# Reshaping a nanobody's loops against a hemin receptor

How can a binder cover exposed nonpolar side chains while satisfying the polar groups between them? A largely helical site on the hemin receptor from Malacalcyonacea poses this problem, mixing tryptophan, methionine and valine with acidic and basic residues that are costly to strip of water. The structures and binding effects described here were all computed, and none was measured.

Target sequence: MACKQEASVVRVDGFPSERPETQEKMSDGDKLTQHVENVVRTWALVKKDLVGNGIVFYMRLFSENPEVKSLFSFASSMNTEEVQHDNPGLRRQAKTLMSMIDYAIRCLGNLKDLVPKLKTLGKRHFVKYNVKPEHFKAVGAALLWTLKEGLGEIFTRDVDAAWTAIFRILADVMIEGGKEGLAEIKSRSTGNE

Starting nanobody (VHH) sequence: QVQLVESVGGLVQPGDSLRLSCAASGPTYAIRAMAWFRQVPGKEREFVSHISRSGRTGYADSVEGRFTISRDSAKRTVYLQMNTLAPEDTAAYYCAALVRGPTTKITADTFNSWGQGTLVTVSS

Predicted complex (target, then binder):
Amino acid sequence: MACKQEASVVRVDGFPSERPETQEKMSDGDKLTQHVENVVRTWALVKKDLVGNGIVFYMRLFSENPEVKSLFSFASSMNTEEVQHDNPGLRRQAKTLMSMIDYAIRCLGNLKDLVPKLKTLGKRHFVKYNVKPEHFKAVGAALLWTLKEGLGEIFTRDVDAAWTAIFRILADVMIEGGKEGLAEIKSRSTGNE
Amino acid sequence: QVQLVESVGGLVQPGDSLRLSCAASGPTYAIRAMAWFRQVPGKEREFVSHISRSGRTGYADSVEGRFTISRDSAKRTVYLQMNTLAPEDTAAYYCAALVRGPTTKITADTFNSWGQGTLVTVSS
């Protein structure tokens, strides 16, 4: 699904930052623009094997974090010591994840559309799938490892910094949406009983 | 880090068969392709056969029809079945894995994990 803004422009103006100062945001904004450019450029290479790289990501995530497998119905019986590239559930999950990442990257230049969608996705993950904020650390580590392997020499220090920064921003938006969703449910439960 | 260990090769007669295996360890889910290369002393390593992550295979013209590559993904092992061996097949055989980088080229330069090699000798 294409972002509704001009697809040929990949700039992130006004994207939320952990630094609240306007002048530092403009300096951080220039750095953020460079991060977005590095992410878009390298993602184009990764998406040549979208499902394959998604499978590598999940296999890495599960092998390093076995407890995370319980969050995925298809994965509870998986043997992570075996190559699982033909596993239909894993292939479907990998395609779904990597397609969502692709969507987010294509929409980095349209924050007004992206942020609400990420918050909704975060809410669903926390409320429906019992995802917690600490799970994003494991996801980030597995993602960066997967990118490093898939990009090889192209995964420079600058590319690493770019993906780390962009992932942090997207994850923070999702986590905020997730916490809002849990708070909404808790408020309704308290009000009913 | 992916590590590769080949089986012991051997000395055989012309027309004999031999099966080599290559056991992979480490984050083997990151392997994009596995291949066999061979080398006669003083010459460049020569491509023999490969198997991609999806199971697609390819062969050098000199071995097609005689050699078969296969993979037991449950055991992380790749095999090279060598039939109708001839003296020109005498070489050190190397297992290799393509793990890093975006390239899909199947050349010795693109593979980034290698076994130690095993000698196959076909008597003349």
């Amino acid at each position: 699904m294409a972002c509704k803004q001009e697809a040929s422009v990949v700039r992130v103006d006004g994207f939320p930052s952990e630094r609240p100062e306007t002048q530092e945001k403009m300096s951080d904004g220039d750095k953020l623009t460079q991060h977005v450019e590095n992410v878009v450029r390298t993602w184009a290479l990764v998406k040549k094997d979208l499902v394959g790289n998604g499978i590598v990501f999940y296999m890495r995530l599960f092998s390093e974090n076995p407890e995370v497998k319980s969050l995925f119905s298809f994965a509870s019986s998986m043997n992570t010591e075996e190559v699982q590239h033909d596993n239909p559930g894993l292939r479907r999950q990998a395609k779904t994840l990597m397609s969502m990442i692709d969507y987010a990257i294509r929409c980095l230049g349209n924050l007004k559309d992206l942020v609400p969608k990420l918050k909704t996705l975060g809410k669903r993950h926390f409320v429906k799938y019992n995802v917690k904020p600490e799970h994003f650390k494991a996801v980030g580590a597995a993602l960066l490892w997967t990118l490093k392997e898939g990009l090889g020499e192209i995964f420079t220090r600058d590319v690493d910094a770019a993906w780390t920064a962009i992932f942090r921003i997207l994850a923070d938006v999702m986590i905020e949406g997730g916490k809002e969703g849990l708070a909404e449910i808790k408020s309704r439960s308290t009000g009913n009983e | 880090q992916v590590q590769l260990v080949e089986s012991v090769g051997g000395l055989v007669q012309p027309g004999d068969s031999l099966r080599l295996s290559c056991a992979a360890s480490g984050p083997t889910y990151a392997i994009r392709a596995m291949a066999w290369f061979r080398q006669v002393p003083g010459k460049e390593r020569e491509f023999v056969s490969h198997i991609s992550r999806s199971g697609r295979t390819g062969y050098a013209d000199s071995v097609e029809g005689r050699f078969t590559i296969s993979r037991d993904s449950a055991k992380r092992t790749v095999y090279l079945q060598m039939n109708t061996l001839a003296p020109e097949d005498t070489a050190a055989y190397y297992c290799a894995a393509l793990v890093r980088g975006p390239t899909t080229k199947i050349t010795a330069d693109t593979f980034n994990s290698w076994g130690q090699g095993t000698l196959v000798t076909v008597s003349s």

Numbering runs sequentially along each chain rather than by an antibody scheme, and residues belong to the binder unless marked as the target's. Each variant was built from and compared with the parent sequence, meaning the best design at that point.

## Variant 1: R53W/G101I/D109S

R53 in CDR2 formed a salt bridge with target D49 and a hydrogen bond with target H85. In CDR3, G101 bonded backbone to backbone with target E149, while D109 had no lasting contact.

The calculation favored this variant, which became the parent sequence. In a shifted pose, W53 lay against target G52, V56 and H85. I101 met target V46, N53 and G150, with its backbone hydrogen bond now going to target G150, and S109 stayed free. Extra nonpolar burial probably helped, although no single swap can take the credit.

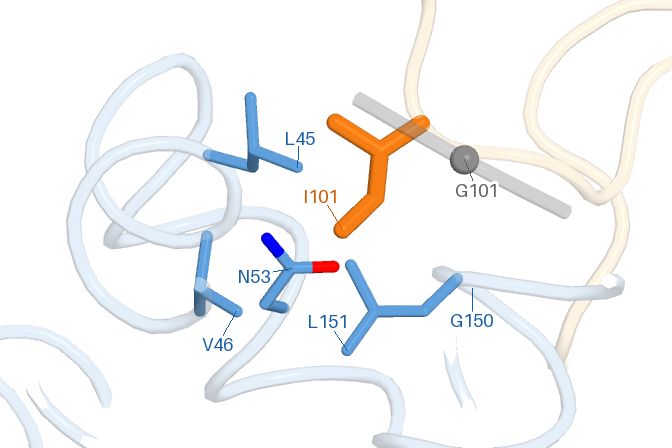
G101I is shown near target V46, N53 and G150, with the old binder laid onto the new pose, the old side chain gray, the new one orange and target residues blue. Only one of the repeated predictions is pictured each time, with dashes for its possible hydrogen bonds; some don't hold up in repeat predictions, and the text doesn't count them.

## Variant 2: R32D/P102M

R32 in CDR1 paired with target D49 and hydrogen-bonded to target N53, while P102 in CDR3 grazed target K48.

The variant was expected to be a weaker binder and was set aside. The pose moved, and M102 nestled among target L45, V46 and L151, but D32 found no partner and A30 left target W145. Reversing a charge that had complemented target D49 may have cost more than methionine supplied, even though R100 took over that salt bridge.

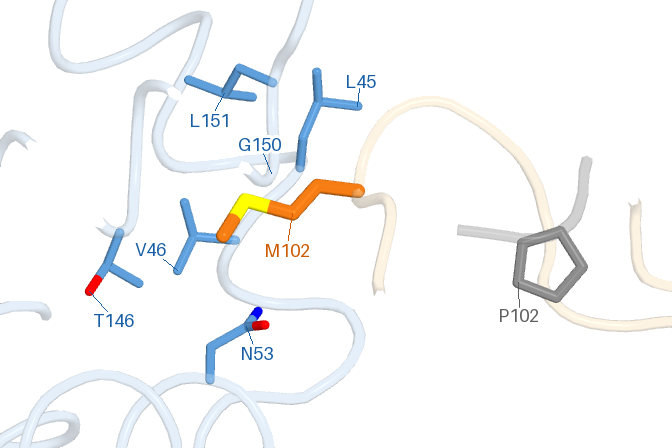
P102M appears beside target L45, V46 and L151, with the old binder laid onto the new pose.

## Variant 3: Y29I/I31G/S54D

Y29 in CDR1 rested against target M59, R60, S63 and W145, also hydrogen-bonding to that arginine. I31 brushed target H85, and S54 in CDR2 had no regular partner.

These swaps were predicted to be severely damaging and were dropped. The binder could not be placed reliably, so its new contacts are unknown. Losing tyrosine's broad ring and hydroxyl is a plausible cause, though glycine may also have loosened the loop.

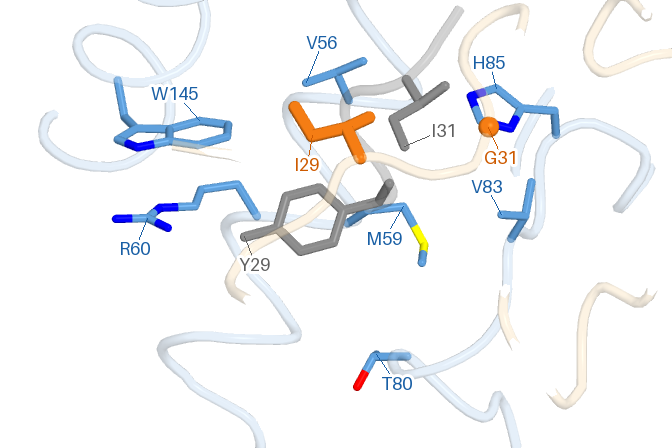
Y29I/I31G is laid onto the earlier pose, near target M59, R60, H85 and W145.

## Variant 4: V99T

V99 in CDR3 made only glancing contact with target E149 and G150.

This variant was expected to be a stronger binder and replaced the parent sequence. T99 lay against target E149 and hydrogen-bonded to it, while R100 gained a salt bridge to the same glutamate. Threonine keeps valine's branched shape but trades a methyl for a hydroxyl, which likely suited the acidic neighbor.

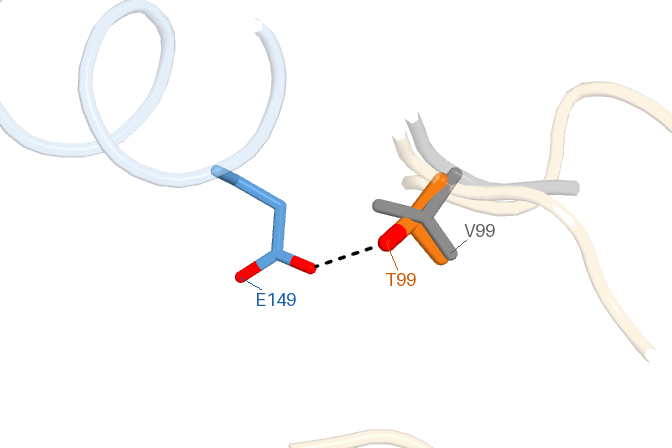
V99T is shown beside target E149.

## Variant 5: S54R/L98T

Neither S54 in CDR2 nor L98 in CDR3 touched the target consistently.

The pair was predicted to be advantageous and was carried forward. T98 remained out of contact, and R54 sat near target R91, a like charge, so their own contacts do not explain the gain. The effect may have been indirect: R32 regained its salt bridge with target D49 and T99 added a hydrogen bond to the backbone of target E149, although R100 lost its salt bridge.

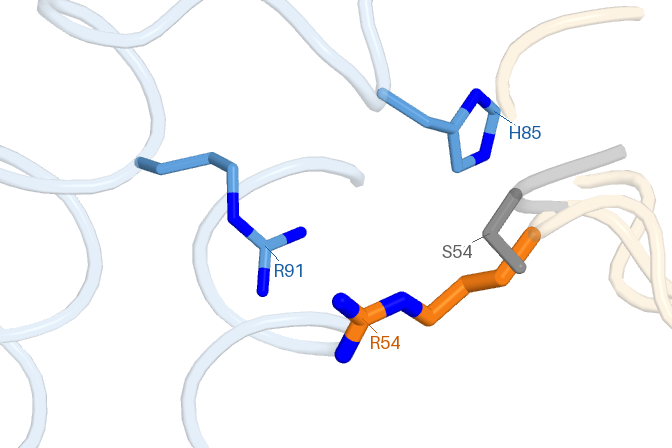
S54R is shown with target H85 and R91.

## Variant 6: M34T/T103V

M34 in CDR1 and T103 in CDR3 both lacked a stable partner on the target.

The calculation was essentially indifferent, and the parent sequence stayed. Neither new residue engaged the target. Framework K75 lost its contacts with target V83 and D86, suggesting that these contributed little.

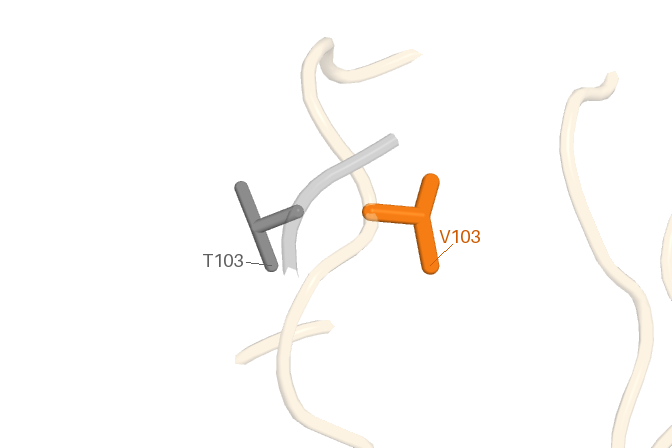
T103V is shown with no target residue close enough to draw.

## Variant 7: Y29K/I31R/I101P

Y29 occupied the patch around target M59 and W145, and I31 skimmed target H85. I101 contacted target V46, N53, G150 and L151 and shared a backbone hydrogen bond with that glycine.

The calculation strongly disfavored this variant, and it was discarded. No dependable pose emerged. Lysine would bring positive charge near target R60, and proline restricts the backbone and lacks an amide hydrogen, but these possible costs cannot be separated.

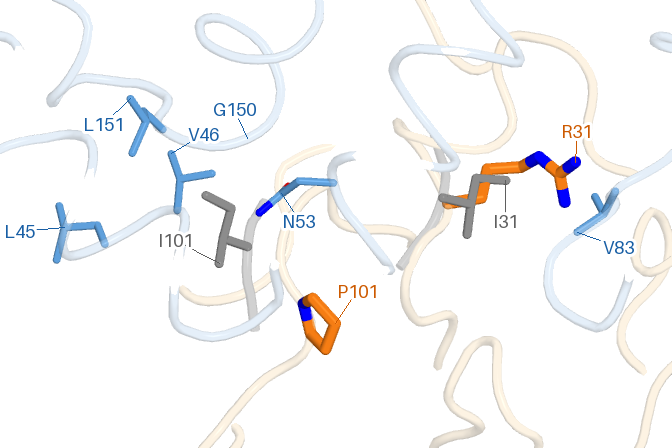
I101P and I31R are laid onto the earlier pose, with target V46, N53, V83 and G150.

## Variant 8: T110S

T110 in CDR3 made no persistent contact with the target.

The swap was predicted to be tolerated, without a gain, and was not kept. S110 was equally unengaged, so the missing methyl group presumably had no role at the interface.

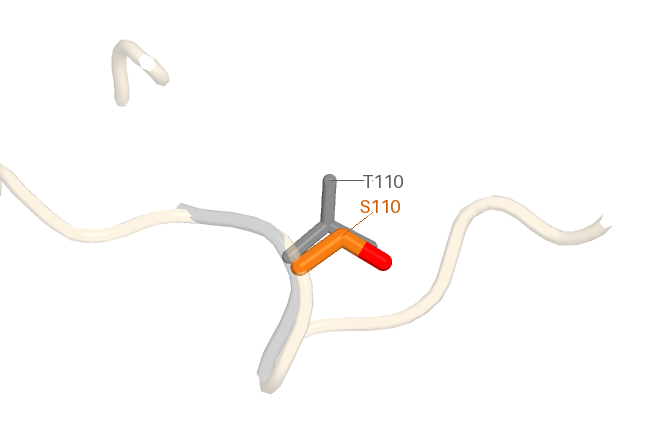
T110S appears with no target residue in drawing range.

## Variant 9: Y29N/T99Y

Y29 lay across target M59, R60, S63 and W145, while T99 hydrogen-bonded to the side chain and backbone of target E149.

A far weaker binder was expected, and the parent sequence stood. Without a trustworthy pose, the reason is tentative: asparagine cannot cover the surface that an aromatic ring does, and tyrosine probably could not reproduce threonine's close-range bonds.

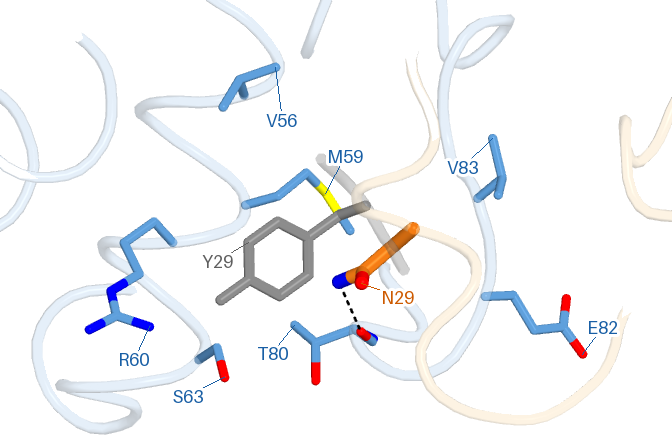
Y29N is shown among target V56, M59, R60 and S63.

## Variant 10: T99F

Here T99, the hydrogen-bonding partner of target E149, was changed alone.

The swap was predicted to be damaging and was rejected. F99 leaned on target W145 and E149, but threonine's hydrogen bonds vanished, as did the bond from R100 to the backbone of target E149. Added nonpolar contact apparently could not repay the lost polar pairing.

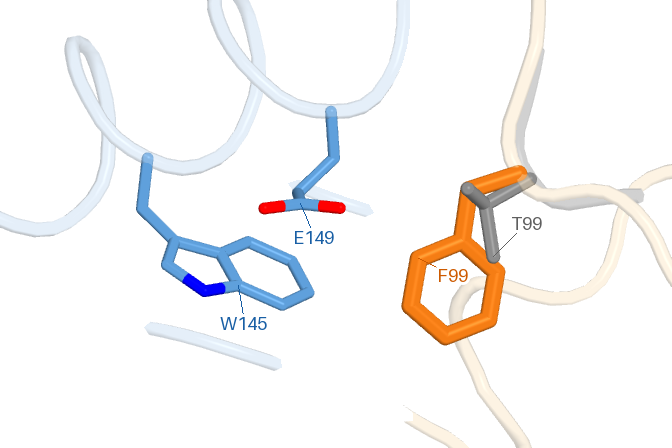
T99F is shown beside target W145 and E149.

## Variant 11: A33I

A33 in CDR1 had no sustained contact with the target.

Predicted binding hardly changed, and alanine was retained. I33 did not engage the target either, which may explain why its bulk was tolerated. T99 lost its bond to the backbone of target E149, and I101 left target L151, without evident cost.

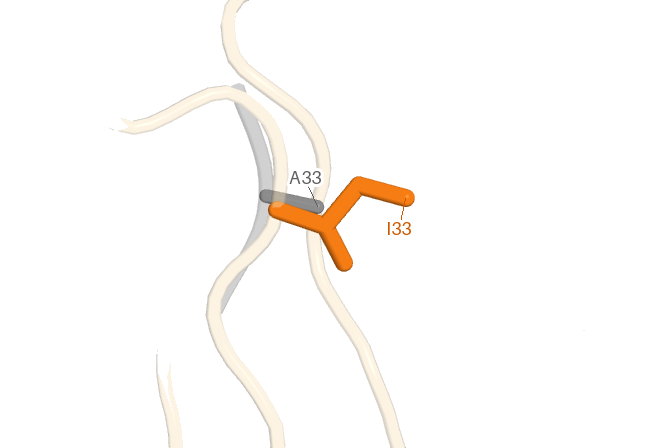
A33I appears with no target residue near enough to draw.

## Variant 12: Y29Q/W53S/T99R

Y29 covered the patch around target M59 and W145, W53 rested on target G52 and H85, and T99 bonded to target E149.

This combination was heavily disfavored by the calculation and went no further. Its placement was too uncertain to read contacts from. Removing both aromatic rings likely sacrificed buried surface, and arginine may have fitted poorly where the compact threonine had been.

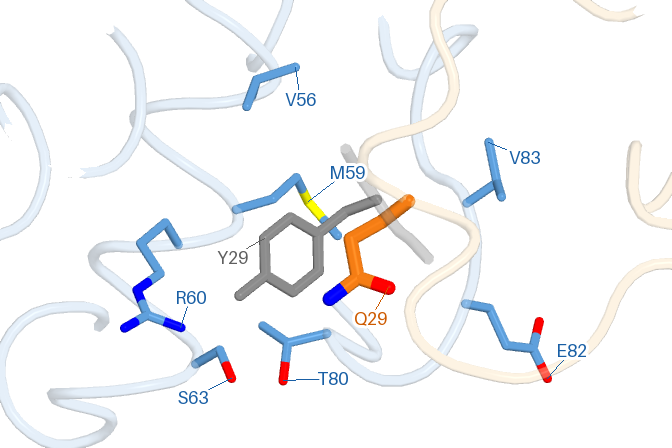
Y29Q is shown among target V56, M59, R60 and S63.

## Variant 13: A108E/T110S

A108 and T110, both in CDR3, had no regular target partners.

The swaps were predicted to be neutral, leaving the parent sequence in place. Neither replacement made lasting contact, so the added charge probably stayed solvated. K75 again lost its salt bridge with target D86 at no clear cost.

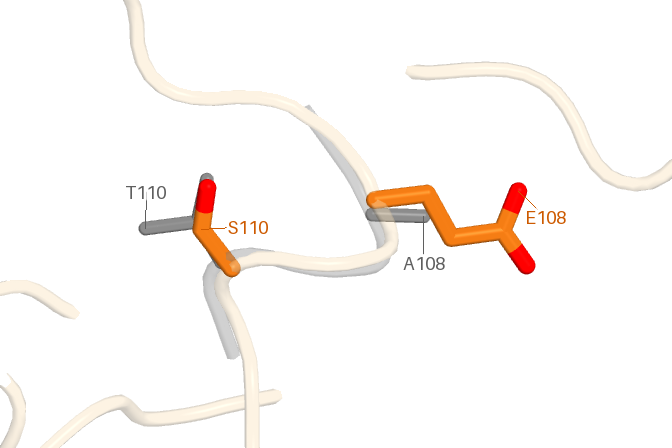
A108E/T110S is shown with no target residue in drawing range.

## Variant 14: M34T/W53R/T110S

W53 lay against target G52 and H85, whereas M34 and T110 were unengaged.

The variant was expected to bind about as well as the parent sequence and was not adopted. The restored R53 formed a salt bridge with target D49 and hydrogen bonds with target H85 and the backbone of target G52, while T34 and S110 stayed free. Polar bonds seemingly substituted for aromatic packing. This hints that G101I mattered more than R53W in variant 1, though neither was tested alone.

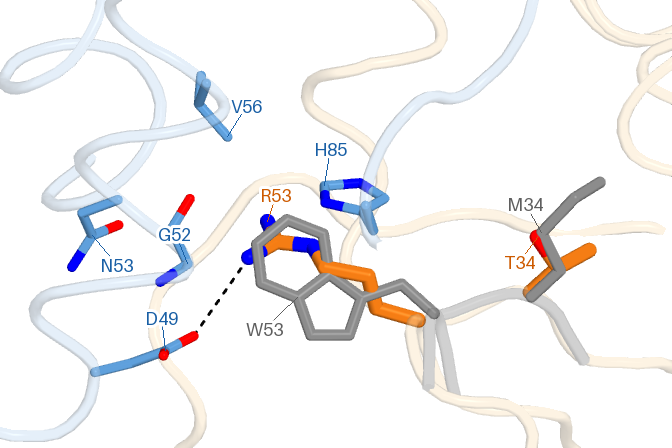
W53R and M34T are shown with target D49, G52 and H85.

## Variant 15: T57I

T57 in CDR2 did not hold any contact with the target.

The calculation showed no real preference, so threonine stayed. I57 also lacked a partner, presumably leaving its nonpolar surface nothing to cover on the target. W53 slipped off target G52 with little consequence.

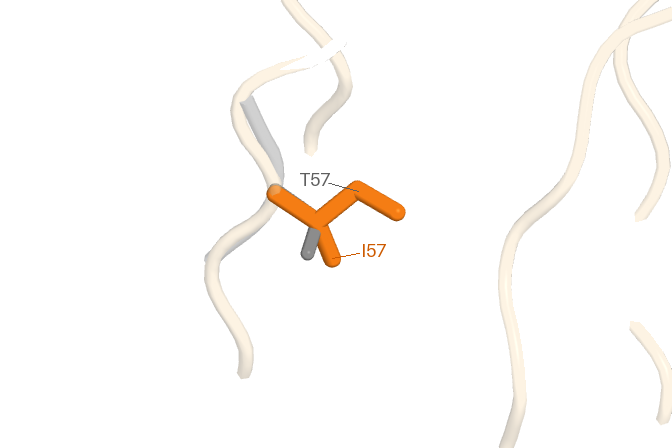
T57I appears with no target residue close enough to draw.

## Variant 16: T103V/I106L

T103 and I106 lay in a stretch of CDR3 without stable target contacts.

The pair was predicted to be tolerated but offered no advantage and was left behind. The interface contacts were unchanged, as seems reasonable for similarly sized replacements outside the contact surface.

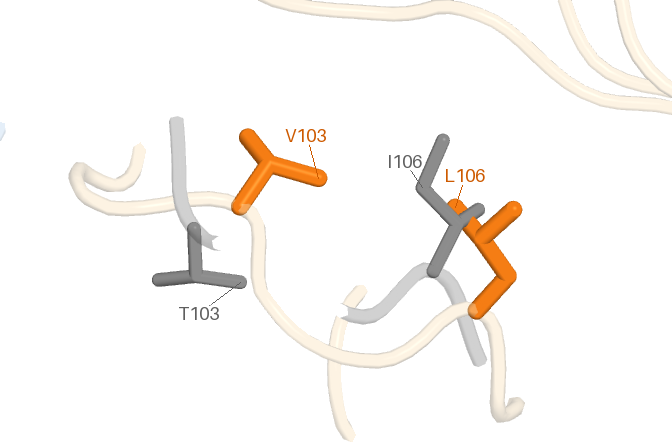
T103V/I106L is shown with no target residue near enough to draw.

## Variant 17: T103V/T104G

Neither T103 nor its CDR3 neighbor T104 touched the target reliably.

Computed binding stayed about level, and the parent sequence was kept. V103 now reached target K48, while G104 made no contact. Glycine may have let the loop bend closer, but the added contact brought no evident benefit.

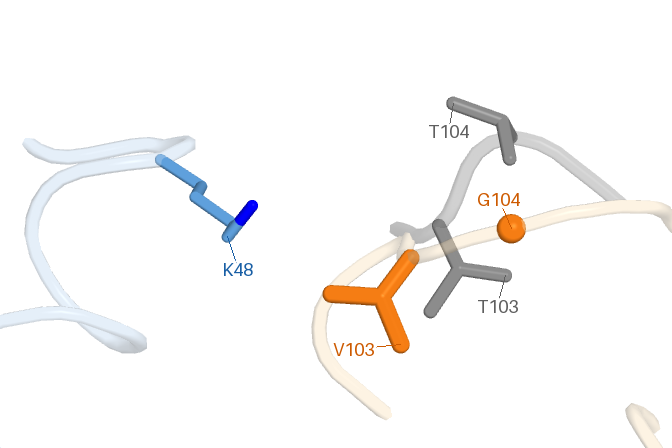
T103V/T104G is shown beside target K48.

## The resulting design: R53W/S54R/L98T/V99T/G101I/D109S

Variant 5 was the best overall. It had a confidently modelled interface and was expected to be a far stronger binder than the starting nanobody.

Final sequence: QVQLVESVGGLVQPGDSLRLSCAASGPTYAIRAMAWFRQVPGKEREFVSHISWRGRTGYADSVEGRFTISRDSAKRTVYLQMNTLAPEDTAAYYCAATTRIPTTKITASTFNSWGQGTLVTVSS

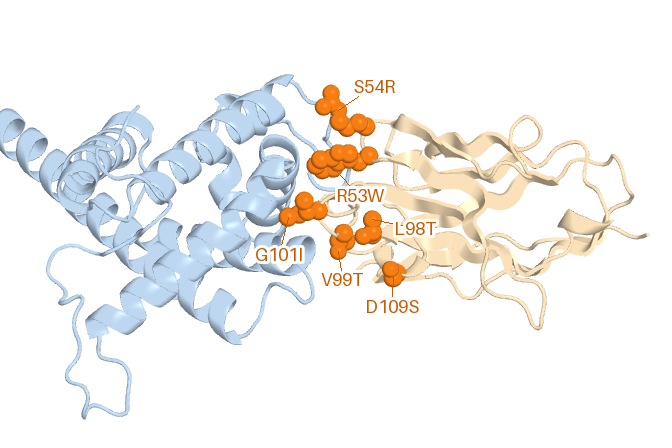
The whole final complex shows the target in pale blue and the binder in pale orange, with side chains that differ from the start as orange spheres.

## What this target wants from a binder

The predictions favor tyrosine at position 29, against target M59, R60, S63 and W145, with P27 and A30 also covering that tryptophan. Every variant lacking Y29 fared far worse, although each carried other swaps. In CDR3, they favor a small hydrogen-bonding side chain at 99, facing target E149, which was the only gain traced to a single swap. Less directly, they support a branched nonpolar residue at 101, beside target V46 and L151, with a backbone able to bond to target G150.

Arginine at 32 appears to suit target D49 and N53, while position 53 accepted either tryptophan or arginine against target H85. The calculations argue against bulky residues at 99 and, from combined swaps only, against replacing Y29, placing an acid at 32 or putting proline at 101. Swaps outside the contact surface mostly changed little, with S54R/L98T the unexplained exception.